# Designing a nanobody against holo-[acyl-carrier-protein] synthase

The target is bacterial holo-[acyl-carrier-protein] synthase.

Target sequence: MICGLGIDLVEISRIEQMLARWPERFVQRVFTPEEIALCESRGNRAAAFAARFAAKEAFSKALGTGVDKNFSWKDFAVHNHENGRPQPALSSRLAKRLQGTAVHVSLSHSDHYATAVVILEKTAWKI

Starting nanobody (numbered sequentially, not by an antibody scheme): EVQLQESGGGLVQAGGSLRLSCAASGSSISDYYMGWYRQAPGKQREVVAVIDSSGRAKYVDSVKGRFTISRDNAKNTVYLQMNSLKPEDTAVYYCNVAISGYIVYDEWGKGTLVTVSS

Predicted starting complex, target first:
Amino acid sequence: MICGLGIDLVEISRIEQMLARWPERFVQRVFTPEEIALCESRGNRAAAFAARFAAKEAFSKALGTGVDKNFSWKDFAVHNHENGRPQPALSSRLAKRLQGTAVHVSLSHSDHYATAVVILEKTAWKI
Amino acid sequence: EVQLQESGGGLVQAGGSLRLSCAASGSSISDYYMGWYRQAPGKQREVVAVIDSSGRAKYVDSVKGRFTISRDNAKNTVYLQMNSLKPEDTAVYYCNVAISGYIVYDEWGKGTLVTVSS
């Protein structure tokens, strides 16, 4: 049973401006070290950061908590599998709260926009 | 707070077997989904097997038929029986809380080293 769904759309140019103006404050506050390393290794680093920023926003919406902004940006991250697919990565604090809930993420971007979708699914324990 | 301790690693020849243990203390893990993970040198930590609170297990393809995850809630412990070991199974093995579709990126123990020689 799907119990949460969130989508976010982010202008890549907005992220470029934040990276240029506040590289330490924005990057270090929002992204995990693994996310930073992944994004910095990409040819279009701004799009990579934008997609992950959108994913964090989409996750917050999927919790149904546009009201509650107290989750840390780093509690939800997007790493990569070895095959390059996005892999949701949660802090232990958040993972303990989401027992019995599966997390799905998809990322995409065009030249100007990045988007992410997050689905939360109860009793979706299957592999 | 739950504290997890991995044990049972060691050096074994290819084709051999090992049984890993994950002893929990501080509180019960009977209601948690639990997982075994491994990290080979120079690689990302990856899921190996997960077990839900009812004892239902799932495995990555590379270990299906060779590894068995199990739990003993009375002992607050999770196990990984590893059979038919291959050199590519060489890694540090960790246990942690697991849920489907993601990894946990923090609060990891030291793990237990498994070395499989050819």

All structures and binding outcomes here are computed, and none has been measured.

## CDR3 and the target's strands

The nanobody's Tyr105 contacts target Thr32, Lys74, His79 and Ala89 to Ser91, hydrogen-bonding to the backbones of Lys74 and Leu90. What does Y105L do?

Prediction: Binding is greatly reduced. The model cannot place this variant reliably, so the ring may help anchor the starting loop.

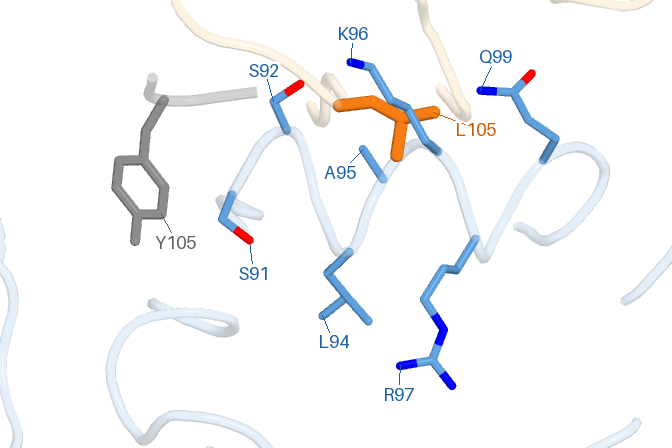
Y105L overlaid on the parent pose near target Ser91, Ser92 and Lys96, with the old side chain gray, the new one orange and the target blue. Throughout, dashed lines are the polar contacts of just the one model drawn; some don't hold up in repeat predictions, and the text doesn't count them.

Binder Ser100 pairs backbones with target Val103 and rests against Trp125. What about S100F/Y105L?

Prediction: The variant is less likely to bind than the parent sequence. No dependable pose emerges, and phenylalanine's own effect is unclear.

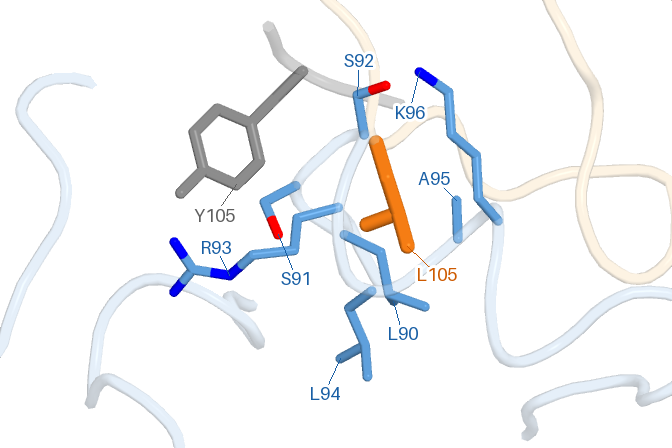
Y105L overlaid on the parent pose near target Leu90 to Lys96.

Binder Ile99 touches target Gln99, while Gly101 grazes target Pro88 and Val103. How does I99L/G101L fare?

Prediction: It destabilizes the complex. With the pose uncertain, no contact explains why.

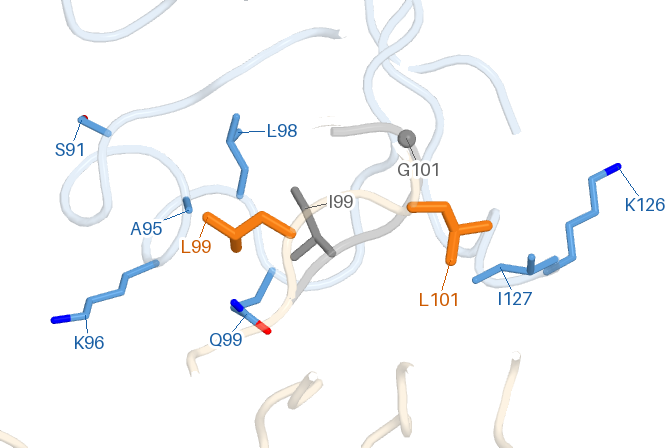
I99L/G101L overlaid on the parent pose near target Ala95, Gln99 and Lys126.

## CDR1, CDR2 and the target's tail

Binder Tyr33 contacts target Gln99, Gly100 and Trp125, and binder Asp52 also meets that tryptophan. What follows from Y33R/D52K?

Prediction: Binding is reduced, with no trustworthy pose. Added positive charge near target Lys126 may be unfavorable.

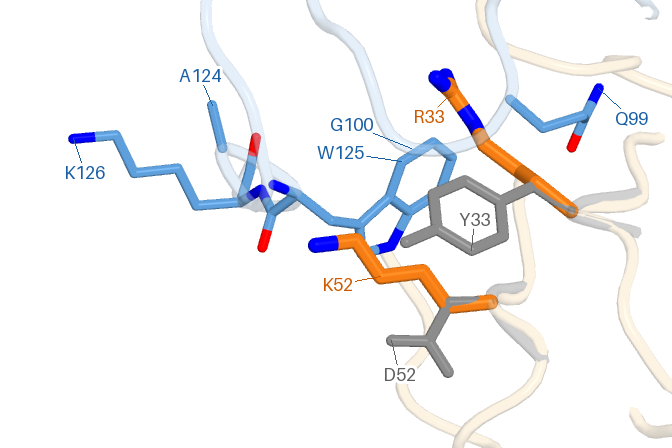
Y33R/D52K overlaid on the parent pose near target Gln99, Trp125 and Lys126.

Binder Tyr32 leans on target Gln99, and Ser100 sits by target Val103 and Trp125. What does Y32I/S100N do?

Prediction: It strongly stabilizes the complex and becomes the parent sequence. Ile32 meets target Lys96. Asn100 keeps serine's contacts, touches target Ala102 and hydrogen-bonds to the target backbone at Gly100 and Lys126. Its amide plausibly ties that loop to the tail, though the two mutations cannot be separated.

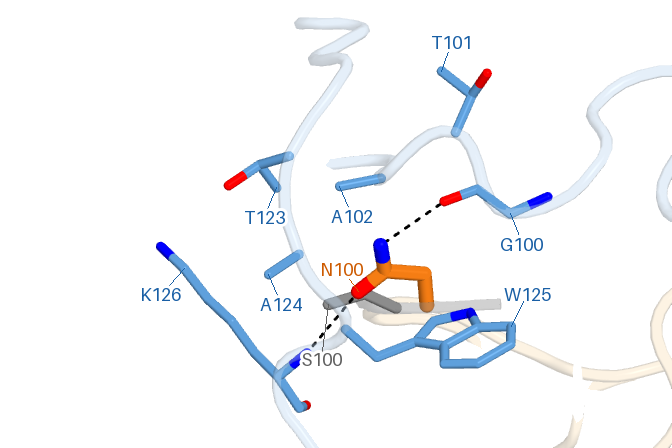
S100N among target Gly100, Ala102, Trp125 and Lys126.

## CDR3 and the neighboring CDR1

Binder Gly101 still only skims target Pro88 and Val103. What happens with G101A?

Prediction: The variant is far less likely to bind and has no reliable pose. A methyl group may restrict the loop without offering a compensating hydrogen bond.

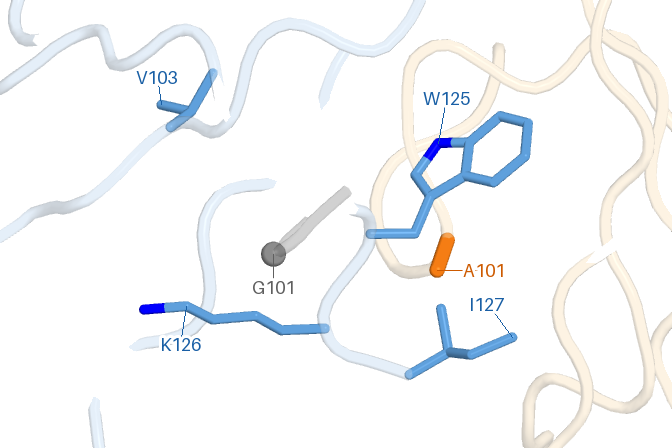
G101A overlaid on the parent pose near target Val103 and Trp125.

Binder Asp31 has a backbone hydrogen bond with target Gln99, and Tyr102 nestles among target Pro88, Leu90, Ala95 and Val103. How does D31I/Y102I compare?

Prediction: Binding is sharply reduced, and the pose is uncertain. Isoleucine may cover this nonpolar patch less fully than a ring, but D31I could also contribute.

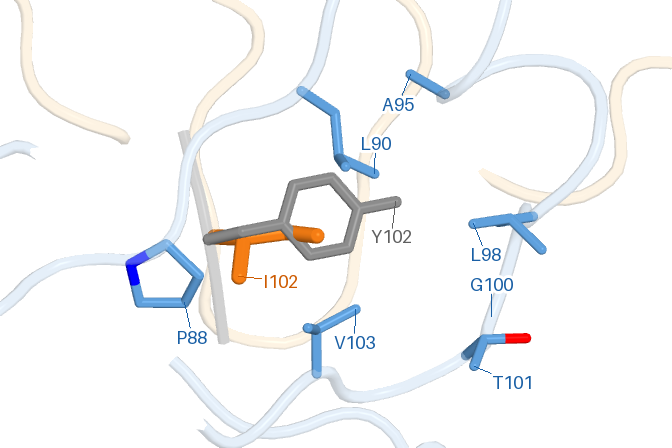
Y102I beside target Pro88, Leu90, Ala95 and Val103.

Binder Ile32 touches target Lys96, and Asn100 links the target backbone at Gly100, Val103 and Lys126. What about I32V/N100W?

Prediction: The complex is strongly destabilized. Val32 hardly reaches the target, Trp100 makes no lasting contact, and binder Glu107 loses its salt bridge to target Lys96. A bulky ring probably cannot replace the amide's hydrogen bonds.

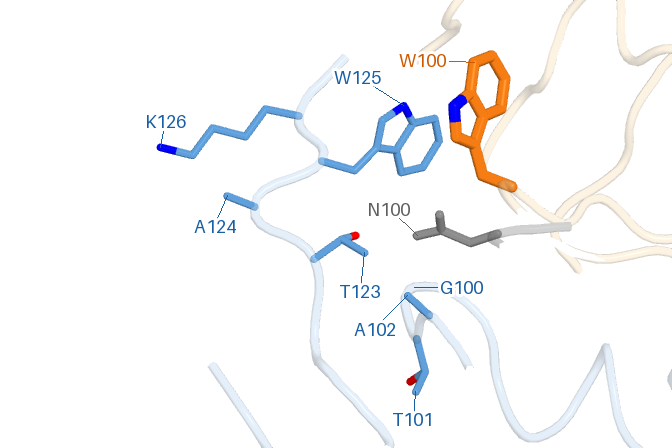
N100W near target Gly100, Ala102 and Trp125.

Binder Ile103 lies against target Gln87 and Ala89, pairing backbones with Pro88 and Leu90, while Tyr105 bonds to target Lys74. What does I103L/Y105F do?

Prediction: Binding is much reduced, without a credible pose. Losing isoleucine's strand-favoring branch or tyrosine's hydroxyl could be responsible.

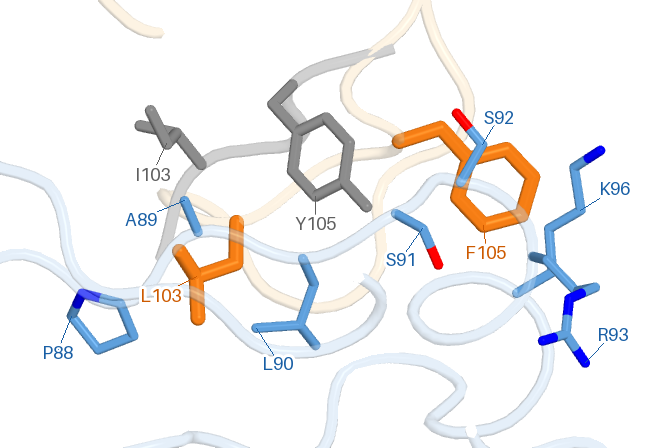
I103L/Y105F overlaid on the parent pose near target Pro88 to Ser92.

Binder Tyr33 covers target Gln99, Gly100 and Trp125, and Tyr105 reaches target Thr32 and Lys74. How does Y33R/Y105T fare?

Prediction: It is far less likely to bind. Arg33 retains contact with target Gln99 and Trp125. Thr105 keeps the pairing with target Leu90 and bonds to Ser91's backbone, but misses Thr32 and Lys74. Removing both rings may sacrifice too much packing.

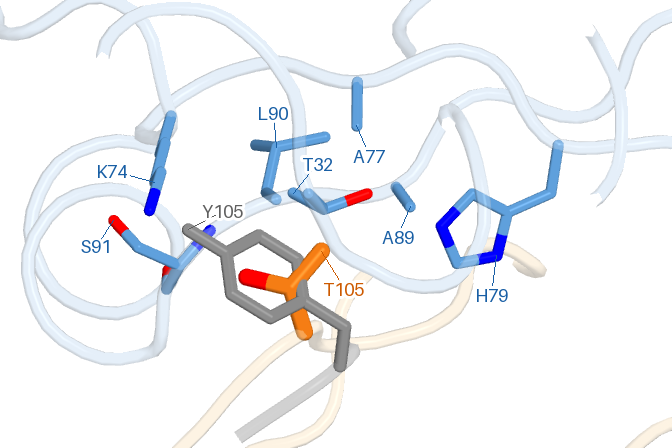
Y105T with target Thr32, Lys74 and Ala89 to Ser91.

Binder Asn100 bridges the target's Gly100 loop and tail, and Val104 rests on target Ser92. What follows from N100G/V104A?

Prediction: The complex is greatly destabilized. Both smaller residues make only glancing contact, and binder Ile103 loses its pairing with target Pro88. Binder Ile99 gains contacts with target Leu90 and Ala95, apparently too little to offset the lost bonds.

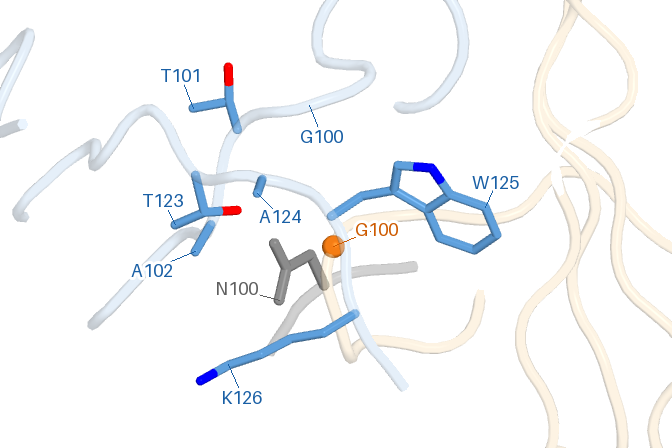
N100G near target Thr101, Ala102 and Trp125.

Binder Ile32 meets target Lys96, and Tyr102 occupies the patch around target Leu90. What about I32Y/Y102E?

Prediction: Binding is reduced. Tyr32 still touches target Lys96. Glu102 bonds to target Val103's backbone but loses Ala95, and its charge probably suits these nonpolar surroundings poorly.

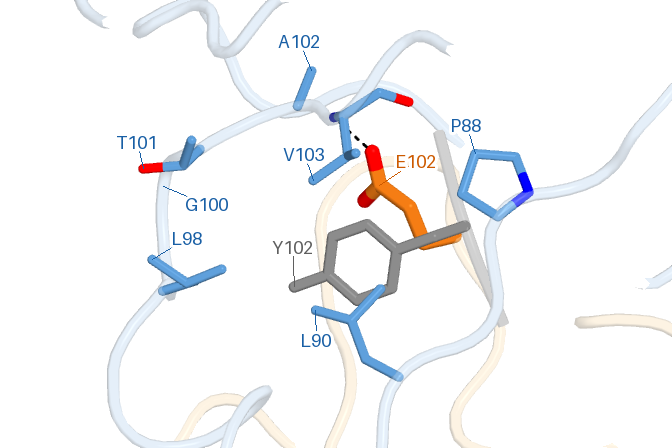
Y102E among target Pro88, Leu90, Ala102 and Val103.

Binder Ile99 now only brushes target Trp125. What does I99T do?

Prediction: Binding is greatly improved, and this becomes the parent sequence. Thr99 has just as little contact, but neighboring Asn100 gains a hydrogen bond to target Ala124's backbone. The smaller, polar side chain may help indirectly by letting the loop settle.

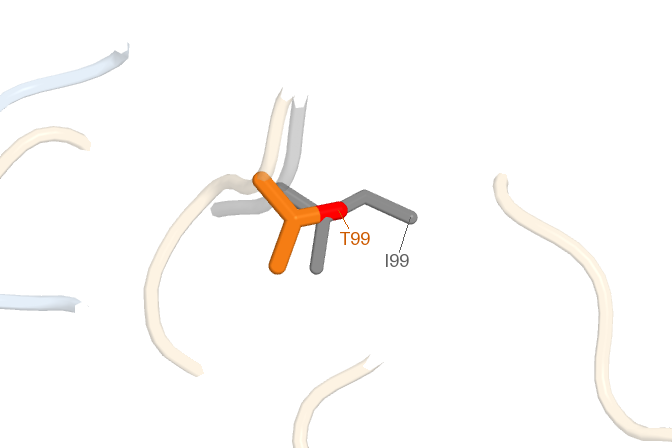
I99T, with no target residue close enough to be drawn.

## CDR3 along target Gln87 to Ser92

Binder Tyr59, in CDR2, grazes target Ile127, and Val104 lies against target Ser92. How does Y59V/V104D compare?

Prediction: The variant is much less likely to bind. Val59 remains peripheral. Asp104 bonds to target His79 and pairs with Pro88 and Leu90, formerly the partners of binder Ile103. This suggests the strand has slipped out of register.

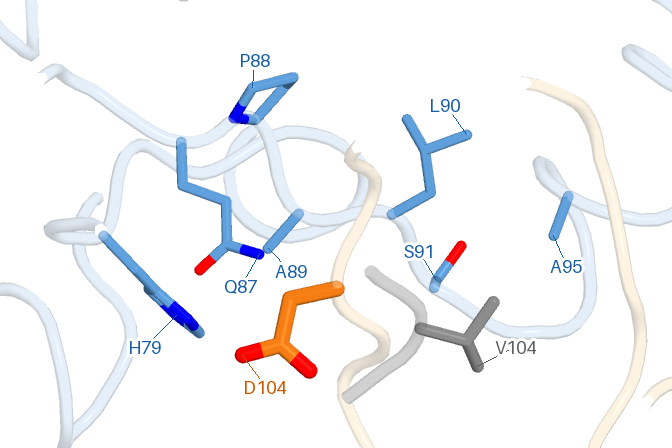
V104D with target His79, Pro88, Ala89 and Leu90.

Binder Asp106 touches target Ser91 and hydrogen-bonds to Ser92's backbone and side chain. What happens with D106Y?

Prediction: It strongly destabilizes the complex. Tyr106 merely rests on target Ser92, and binder Asn100 and Tyr105 also lose hydrogen bonds. A compact carboxylate probably caps the start of this target helix in a way a ring cannot.

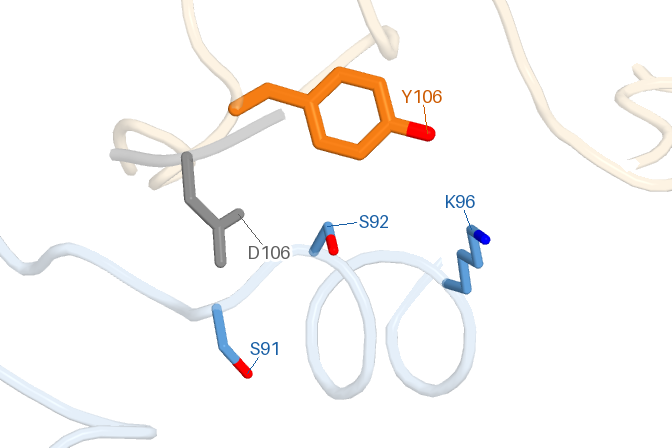
D106Y near target Ser91, Ser92 and Lys96.

Binder Gly101 has little contact with target Pro88 and Val103, while Tyr105 extends to target Thr32 and Lys74. What does G101N/Y105L do?

Prediction: Binding is improved, giving a new parent sequence. Asn101 touches target Ala102 and hydrogen-bonds with Gln87 and Val103. Leu105 keeps only target Ala89 to Ser91. Binder Asn100 trades its bonds with target Gly100 and Val103 for one with Thr123. These new anchors may explain why leucine is now tolerated.

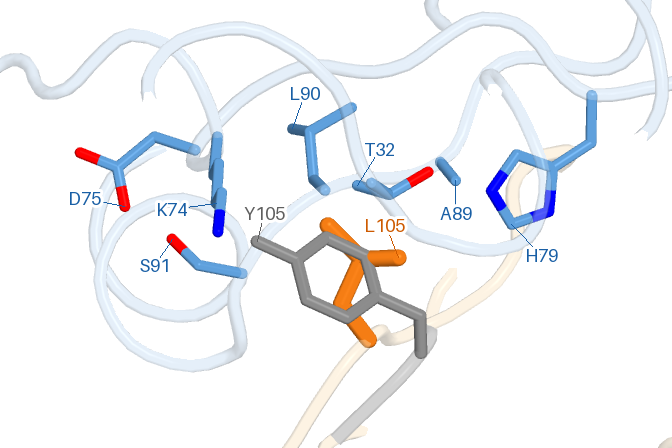
Y105L with target Lys74 and Ala89 to Ser91.

Binder Leu105 sits against target Ala89 to Ser91 and pairs backbones with Leu90. What follows from the reversal L105Y?

Prediction: Binding is reduced, so leucine stays. Tyrosine regains target Thr32 and Lys74, but binder Val97 loses target Ser92 and Ala95. In this version of the loop, the ring may hold the nanobody away from the helix.

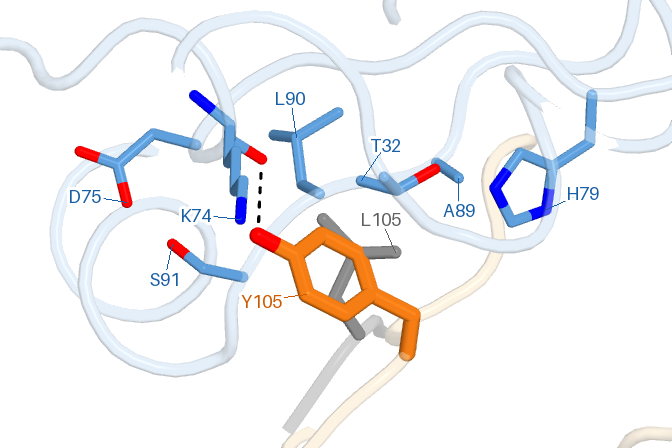
L105Y with target Thr32, Lys74 and Ala89 to Ser91.

## The whole interface

The best design carries Y32I/I99T/S100N/G101N/Y105L. By the model, it is far more likely to bind than the starting nanobody, and its interface is placed with confidence.

Final sequence: EVQLQESGGGLVQAGGSLRLSCAASGSSISDIYMGWYRQAPGKQREVVAVIDSSGRAKYVDSVKGRFTISRDNAKNTVYLQMNSLKPEDTAVYYCNVATNNYIVLDEWGKGTLVTVSS

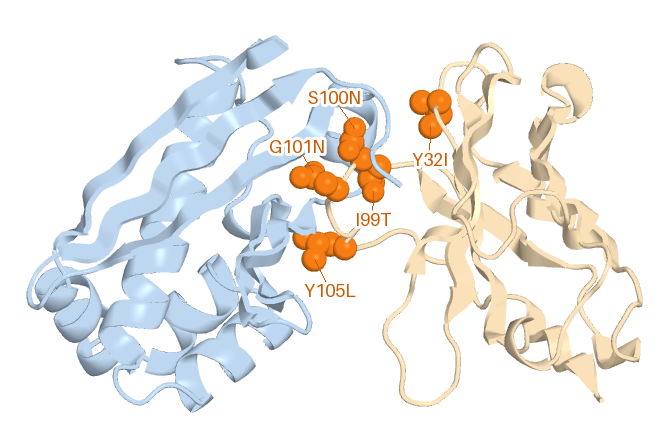
The final complex, with the target pale blue, the binder pale orange and the mutated side chains as orange spheres.

The predictions favor a CDR3 that pairs its backbone with target Pro88 and Leu90, keeping Ile103 and Val104 in register. They favor asparagines at binder positions 100 and 101 to bond with the target's tail and strands, beside a small, polar Thr99. Binder Tyr102 suits the nonpolar patch, Asp106 bonds to target Ser92, and Glu107 pairs with target Lys96. Outside CDR3, Ile32 meets target Lys96, while Tyr33, Val50 and Lys58 surround target Trp125.

Position 105 depends on context: tyrosine is favored in the starting loop, and leucine once Thr99, Asn100 and Asn101 are present. The predictions argue against alanine at 101 and tyrosine at 106. On the weaker evidence of paired mutations, they also disfavor aromatic rings or glycine at 100, acidic residues at 102 or 104, and arginine at 33.